Student: What is the target, and where does the binder sit?

Tutor: It is a Nocardia protein containing an LtfC/p132/Gp6 beta-sandwich domain. The site combines strands rich in hydrophobic side chains with loops bearing charged ones.

Student: Here is the target sequence, possibly just one domain: MAIGRAPIREKLILTLEADFVHTIRLPTNRTFPSGTTIVLRFYPPGKTNTTQSIGQFSATVYPDRAEWKVESTQIDAIPDRAHYRIYVAYPEVPPLDHCWFVGDVSRQQ

And here is the starting minibinder, 65 residues long: MTMEEFVEELESYNDPELKAQVPEAKKYLKEYKKSKGKGDMQTHFFGFIAFMMLLDEKRAQEAAQ

Co-folded model of the target and the binder:
Amino acid sequence: MAIGRAPIREKLILTLEADFVHTIRLPTNRTFPSGTTIVLRFYPPGKTNTTQSIGQFSATVYPDRAEWKVESTQIDAIPDRAHYRIYVAYPEVPPLDHCWFVGDVSRQQ
Amino acid sequence: MTMEEFVEELESYNDPELKAQVPEAKKYLKEYKKSKGKGDMQTHFFGFIAFMMLLDEKRAQEAAQ
């Protein structure tokens, strides 16, 4: 039986007036399973509001990496101390089944 | 779960492929903390952790065979 695993808690850094250009890059010769989707969701500050996102951005998933390129006009709306989650889904499993990362947004500036 | 807790948990498994990655994971974790999670380190660190998540999932699937 597959092991349930708590997501990794880590800060996500956003820079004011900059596009959000982030890559999750796998090590050499490693690939995401075919059909993988990865979504970054933001939620309001306050831990009780994880059911309603204030921003959602799908990565472009290549075999060796997942990339976000989100215009600053969209990402600047995400406040400091917003909560984020990164969900990963495979073709045989509904989206958002696997939460790999969680944490708070830290705006630089 | 912290990154340190995740790496320690994977180290406790008897999976050679996961155990082989632990020394590099610990080294990278130290460098990530020194950089305070800045820019490129955040990108590569998340990538390395994502890789360990994929390995762990592969281990779990193989144990089910």

Tutor: Every structure and binding outcome here comes from computation, not measurement.

Student: Does the E17L/I49L/E57R design still hold onto the target as well as the start?

Tutor: No, it is predicted to hold less well. Originally, binder E17 forms a salt bridge with target R30, I49 rests against target F101, and E57 hydrogen-bonds to target Y90. Losing acids near target arginines may hurt, but the new pose is too uncertain to interpret. The start remains our baseline, the best design so far.

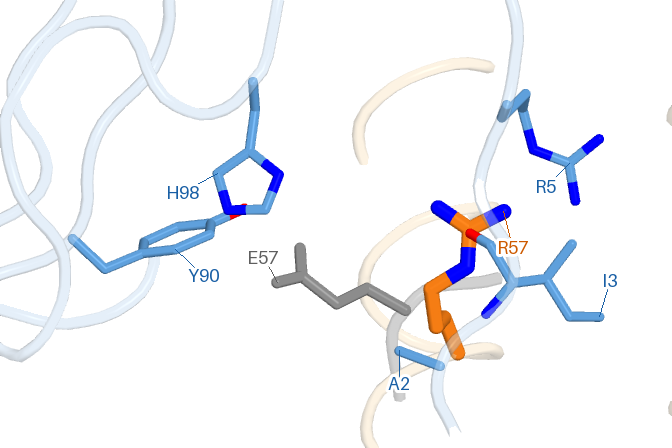
E57R laid onto the earlier pose near target R5 and Y90, with the old side chain gray, the new one orange and target residues blue. Throughout, dashed lines are the polar contacts of just the one model drawn; only those that persist from model to model count as bonds in the text.

Student: What is your verdict on M3L/Q42L/A50G: help, hindrance or neither?

Tutor: Neither, by prediction, so the baseline stays. The pose shifts, and binder L42 reaches target L12 and F20 as well as H22. However, L3 loses target E10 and F101, and G50 loses target W100, so gains and losses may cancel.

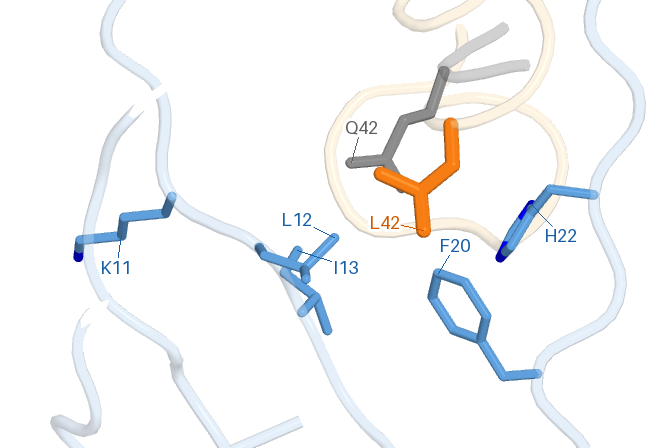
Q42L beside target L12, F20 and H22.

Student: Would T43S/G47Q hurt how the binder sticks?

Tutor: No, it is expected to help, and becomes the baseline. Binder S43 trades contact with target T23 for a hydrogen bond to target H22. Where glycine offered little, Q47 lies against target I24 and R25, hydrogen-bonding to the latter's backbone. Either mutation could be responsible.

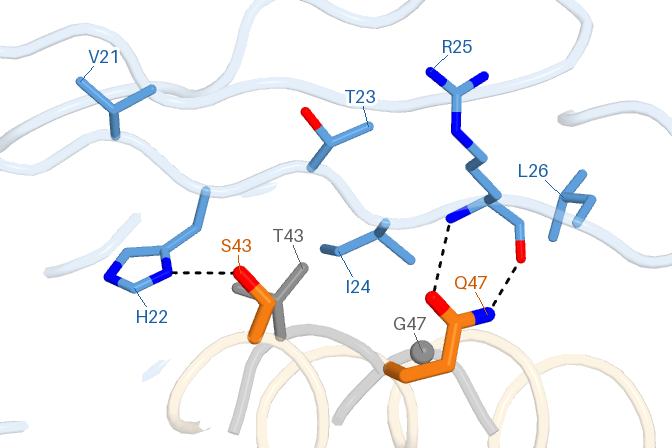
G47Q and T43S along target H22, T23, I24 and R25.

Student: With M52R added, does it hold on as well?

Tutor: Yes, and far better in the prediction, so R52 is carried forward. Binder M52 touched target I8, W100 and F101; arginine lies against target W100 and R5, despite the like charge. Binder I49 gains target V88 and W100, and binder M53 regains W100, so better neighboring packing may outweigh the repulsion.

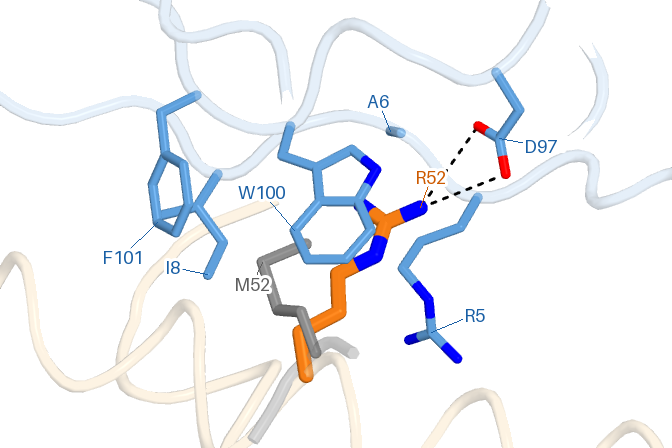
M52R among target R5, I8, W100 and F101.

Student: Is M3L/Q42V/R52Y a help or a hindrance?

Tutor: A predicted hindrance. Binder L3 and Y52 both pick up target I8, but valine cannot reproduce Q42's hydrogen bonds to target H22 and the I13 backbone. The blame cannot be assigned to one mutation.

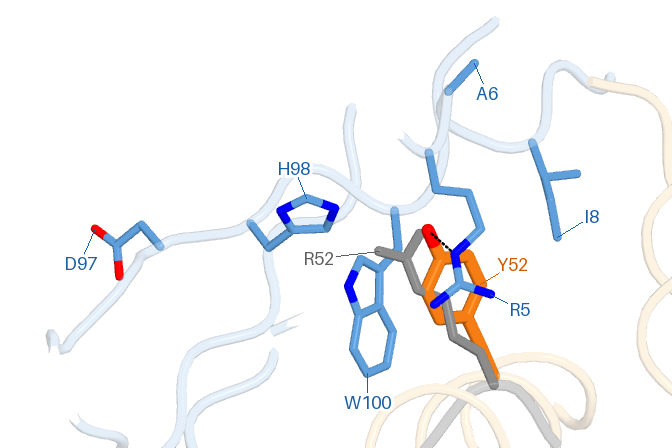
R52Y near target R5, I8 and W100.

Student: Would M3L/Y32F/G39P hurt binding?

Tutor: No real effect is predicted, and the baseline stands. Binder F32 loses tyrosine's hydrogen bond to target E10 but stays against it. L3 moves from target E10 to I8, while P39 only grazes the target.

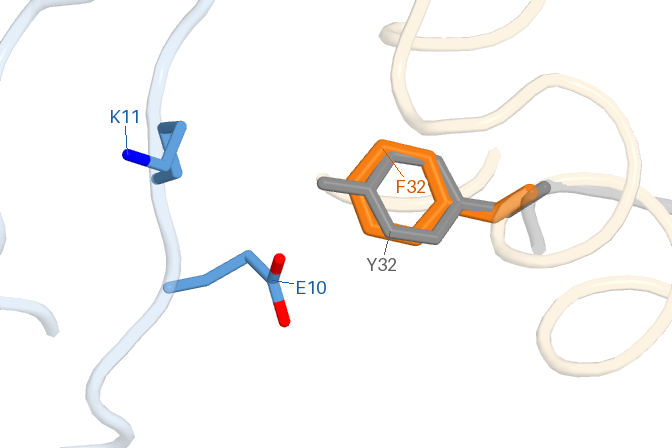
Y32F beside target E10 and K11.

Student: Does E17S/S43R/R59F hold on as well as the baseline?

Tutor: No, its modelled hold is far poorer. Binder S17 gives up the salt bridge to target R30, and R43 the hydrogen bond to target H22. F59 leaves target R5 for A2, removing a like-charge pairing, apparently without making up the difference.

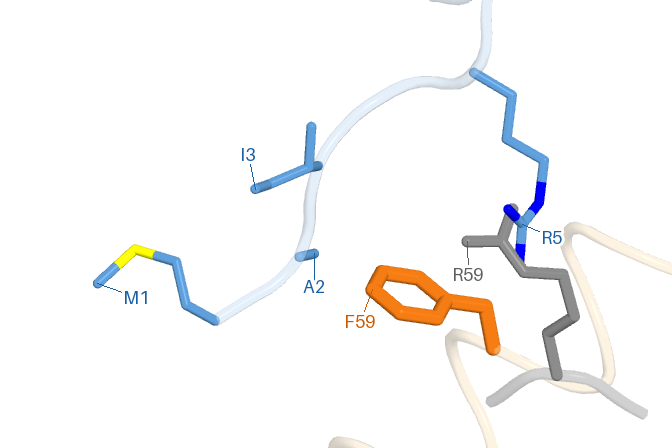
R59F near target A2, I3 and R5.

Student: How would you judge Q42N?

Tutor: A large hindrance, the prediction says. Asparagine keeps glutamine's hydrogen bond to the target I13 backbone but loses the one to target H22. Being shorter yet still polar, it may sacrifice reach without offering much hydrophobic surface in return.

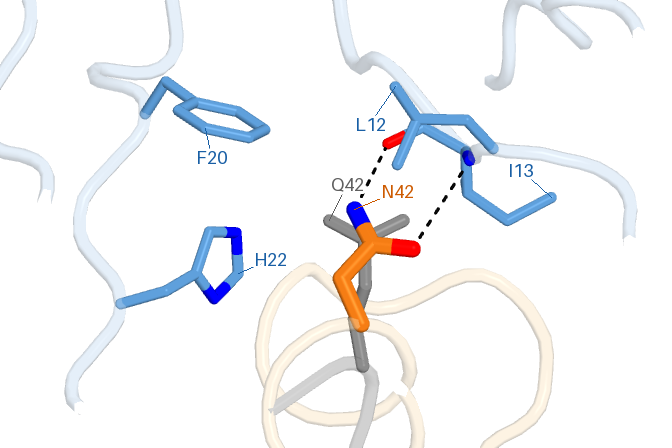
Q42N beside target I13 and H22.

Student: Would D40E do any harm?

Tutor: No, it is computed to make little difference, so D40 stays. Neither acid makes steady contact with the target, and the charge is unchanged.

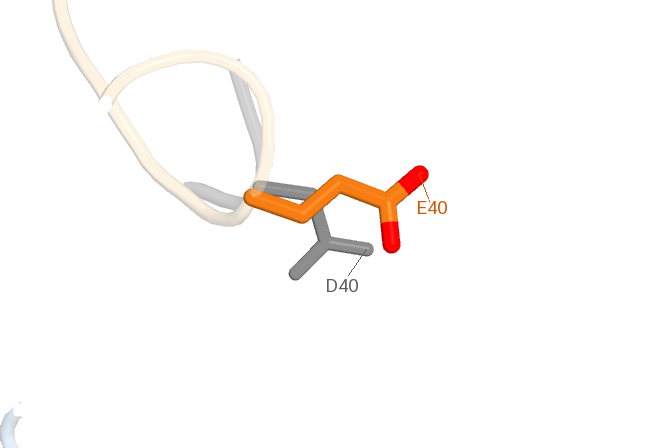
D40E, with no target residue close enough to draw.

Student: Does the E9W/R59A/A60F design keep its hold?

Tutor: It is predicted to hold less well. Binder W9 still touches target R5, but without glutamate's salt bridge. A59 loses contact with that arginine, and F60 merely brushes target E92 and V93. Aromatic bulk seems a poor substitute for charge pairing here.

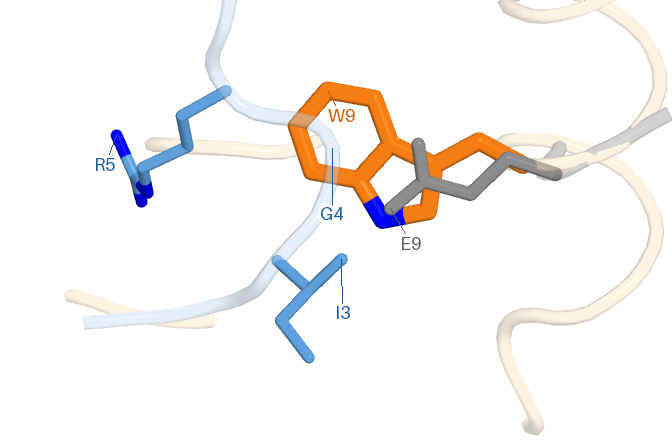
E9W near target I3, G4 and R5.

Student: And F46L: help, hindrance or neither?

Tutor: A large predicted hindrance. Binder F46, on the third helix, nestles among target L12, F20, H22, I24, W68 and I86. Leucine retains only H22, I24 and W68, suggesting it underfills this largely hydrophobic pocket. Binder Q42 also loses its hydrogen bond to target H22.

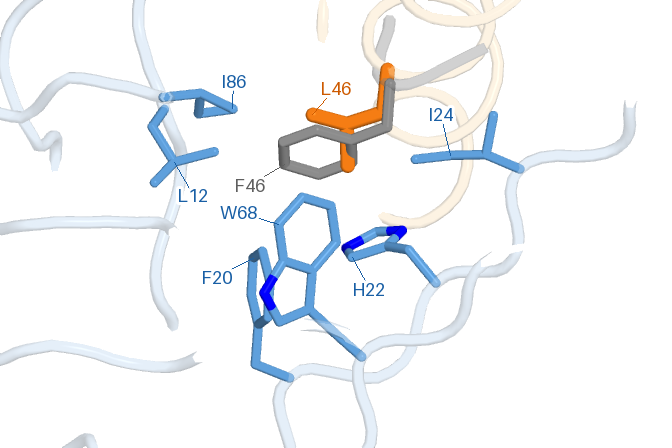
F46L among target L12, F20, H22, I24, W68 and I86.

Student: Would K38S/L54V hurt?

Tutor: Yes, it is predicted to hurt badly. Binder loop residue 38 loses target Q108, while V54 keeps target R30 and adds P27. Binder I49 also loses target V88. These changes hardly explain so large a drop, though beta-branched valine generally suits helices less than leucine does.

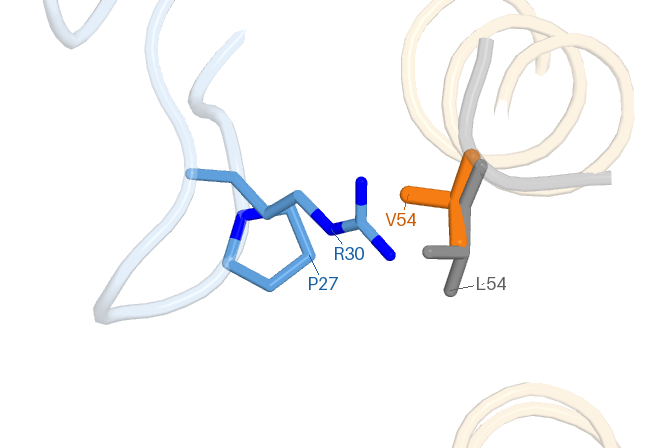
L54V beside target P27 and R30.

Student: Does Y32F/L54V hold on as well as the baseline?

Tutor: No, weaker binding is expected. Binder F32 lacks the hydrogen bond to target E10, V54 again adds target P27, and binder I49 and M53 lose target V88 and P33, respectively. Since Y32F was tolerated in another combination, L54V is the likelier cause.

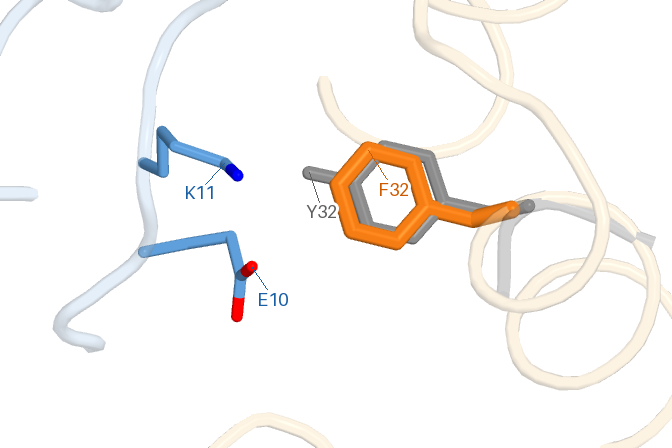
Y32F next to target E10 and K11.

Student: What is the verdict on Q42Y/F46L?

Tutor: A major hindrance, as modelled. Binder Y42 loses glutamine's hydrogen bonds and only skims target I13, while L46 retains just target H22 and W68. Binder S43's bond to target H22 also disappears. F46L fares badly alone, so tyrosine's share is unclear.

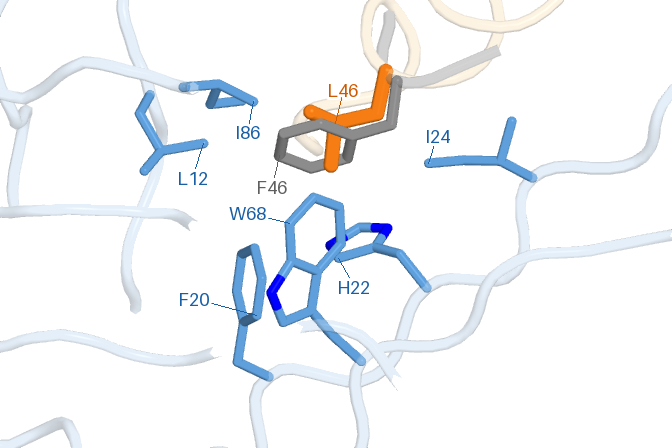
F46L with target F20, H22, W68 and I86.

Student: Would E9Y/E17A/R52Y weaken the attachment?

Tutor: Yes, severely, by prediction. Binder Y52 gains hydrogen bonds to the target backbone at G4, R5 and A6, but Y9 and A17 forfeit the salt bridges to target R5 and R30. Those charge pairs may matter more than the new bonds.

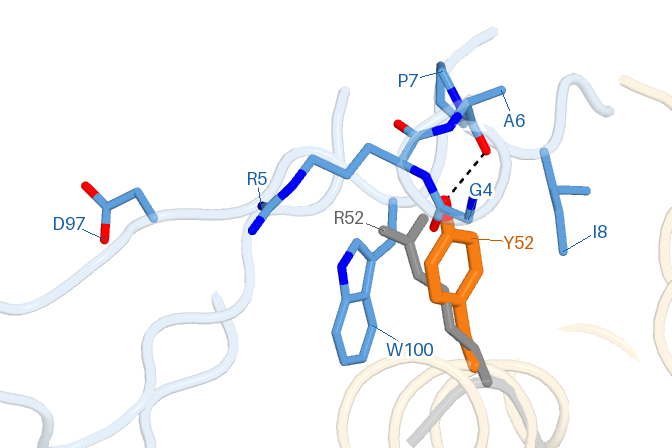
R52Y near target G4, R5, A6 and W100.

Student: Does Q42L/F45W/R59W still hold on as well?

Tutor: No, it is predicted to hold far less well. In the baseline, binder Q42 bonds to target I13 and H22, F45 lies against target E10 and F101, and R59 touches target R5. The tryptophans might crowd the interface, but no reliable pose emerges to show it.

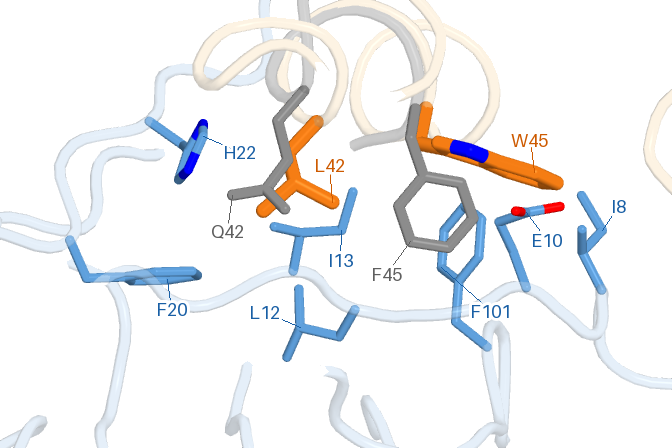
F45W and Q42L with target E10, L12, H22 and F101.

Student: Is K33R/Q42L/H44Y a help, a hindrance or neither?

Tutor: A predicted help, making it the new baseline. Binder R33 preserves lysine's salt bridge to target E10, and position 44 still has no steady target contact. L42 exchanges glutamine's hydrogen bonds for packing against target L12, while still touching H22. That hydrophobic fit is a plausible cause, though Q42L is never tested alone.

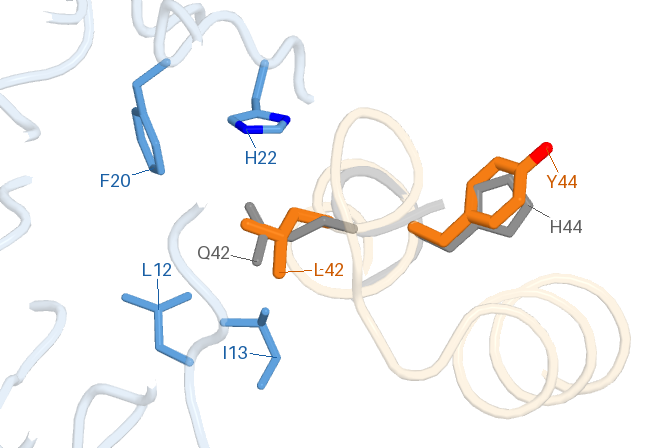
Q42L and H44Y with target L12, F20 and H22.

Student: Would adding M53L/L54V hurt?

Tutor: Yes, it is predicted to hurt. Binder L53 keeps target F32, P33 and W100 but loses methionine's contact with target Y90. V54 once more adds target P27, without evident benefit. Either mutation could contribute.

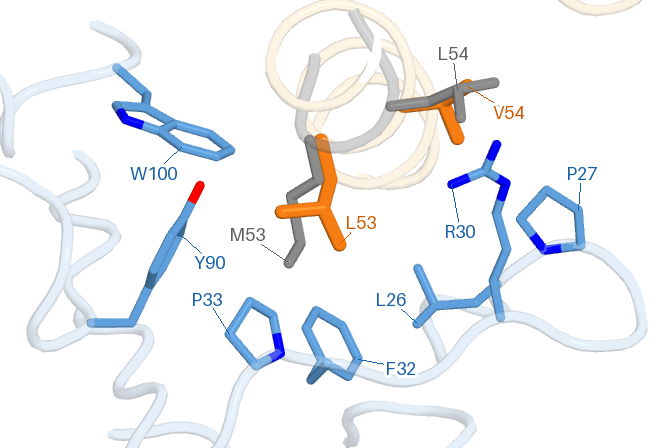
M53L and L54V among target P27, R30, F32, Y90 and W100.

Student: Which design is best overall?

Tutor: The one carrying K33R/Q42L/T43S/H44Y/G47Q/M52R. It is predicted to bind far better than the start, with a confidently modelled interface.

Its sequence is: MTMEEFVEELESYNDPELKAQVPEAKKYLKEYRKSKGKGDMLSYFFQFIAFRMLLDEKRAQEAAQ

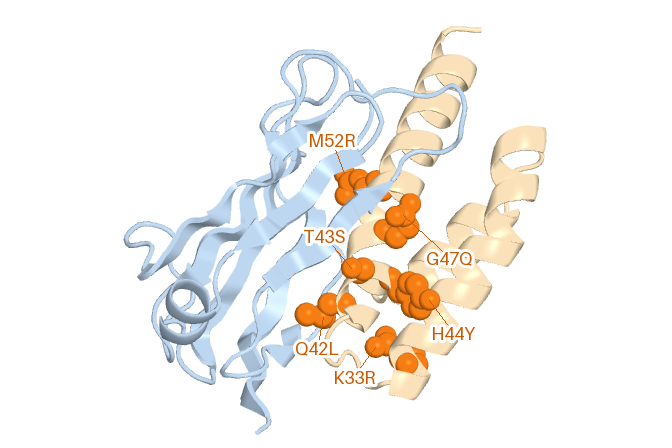
The final complex, with the target pale blue, the binder pale orange and side chains that differ from the start as orange spheres.

Student: So what does this target want from a binder?

Tutor: The predictions favor a hydrophobic face on the binder's third helix. The clearest case is aromatic F46, in the pocket around target F20 and W68. Alongside it, binder F45, F48 and I49 cover target F101, and M53 reaches target Y90 and W100. Arginine is much preferred to methionine at binder position 52.

Around that core, they favor leucine or glutamine at 42, and S43 with Q47 hydrogen-bonding to the target strand. Charge pairs complete the interface: binder E9 and D56 meet target R5, E17 and E57 meet target R30, and a basic residue at 33 meets target E10.

They argue against leucine at 46 and asparagine at 42. Less certainly, because those mutations come in groups, they also discourage valine at 54, tyrosine at 52, and removing the binder's acids at 9 and 17.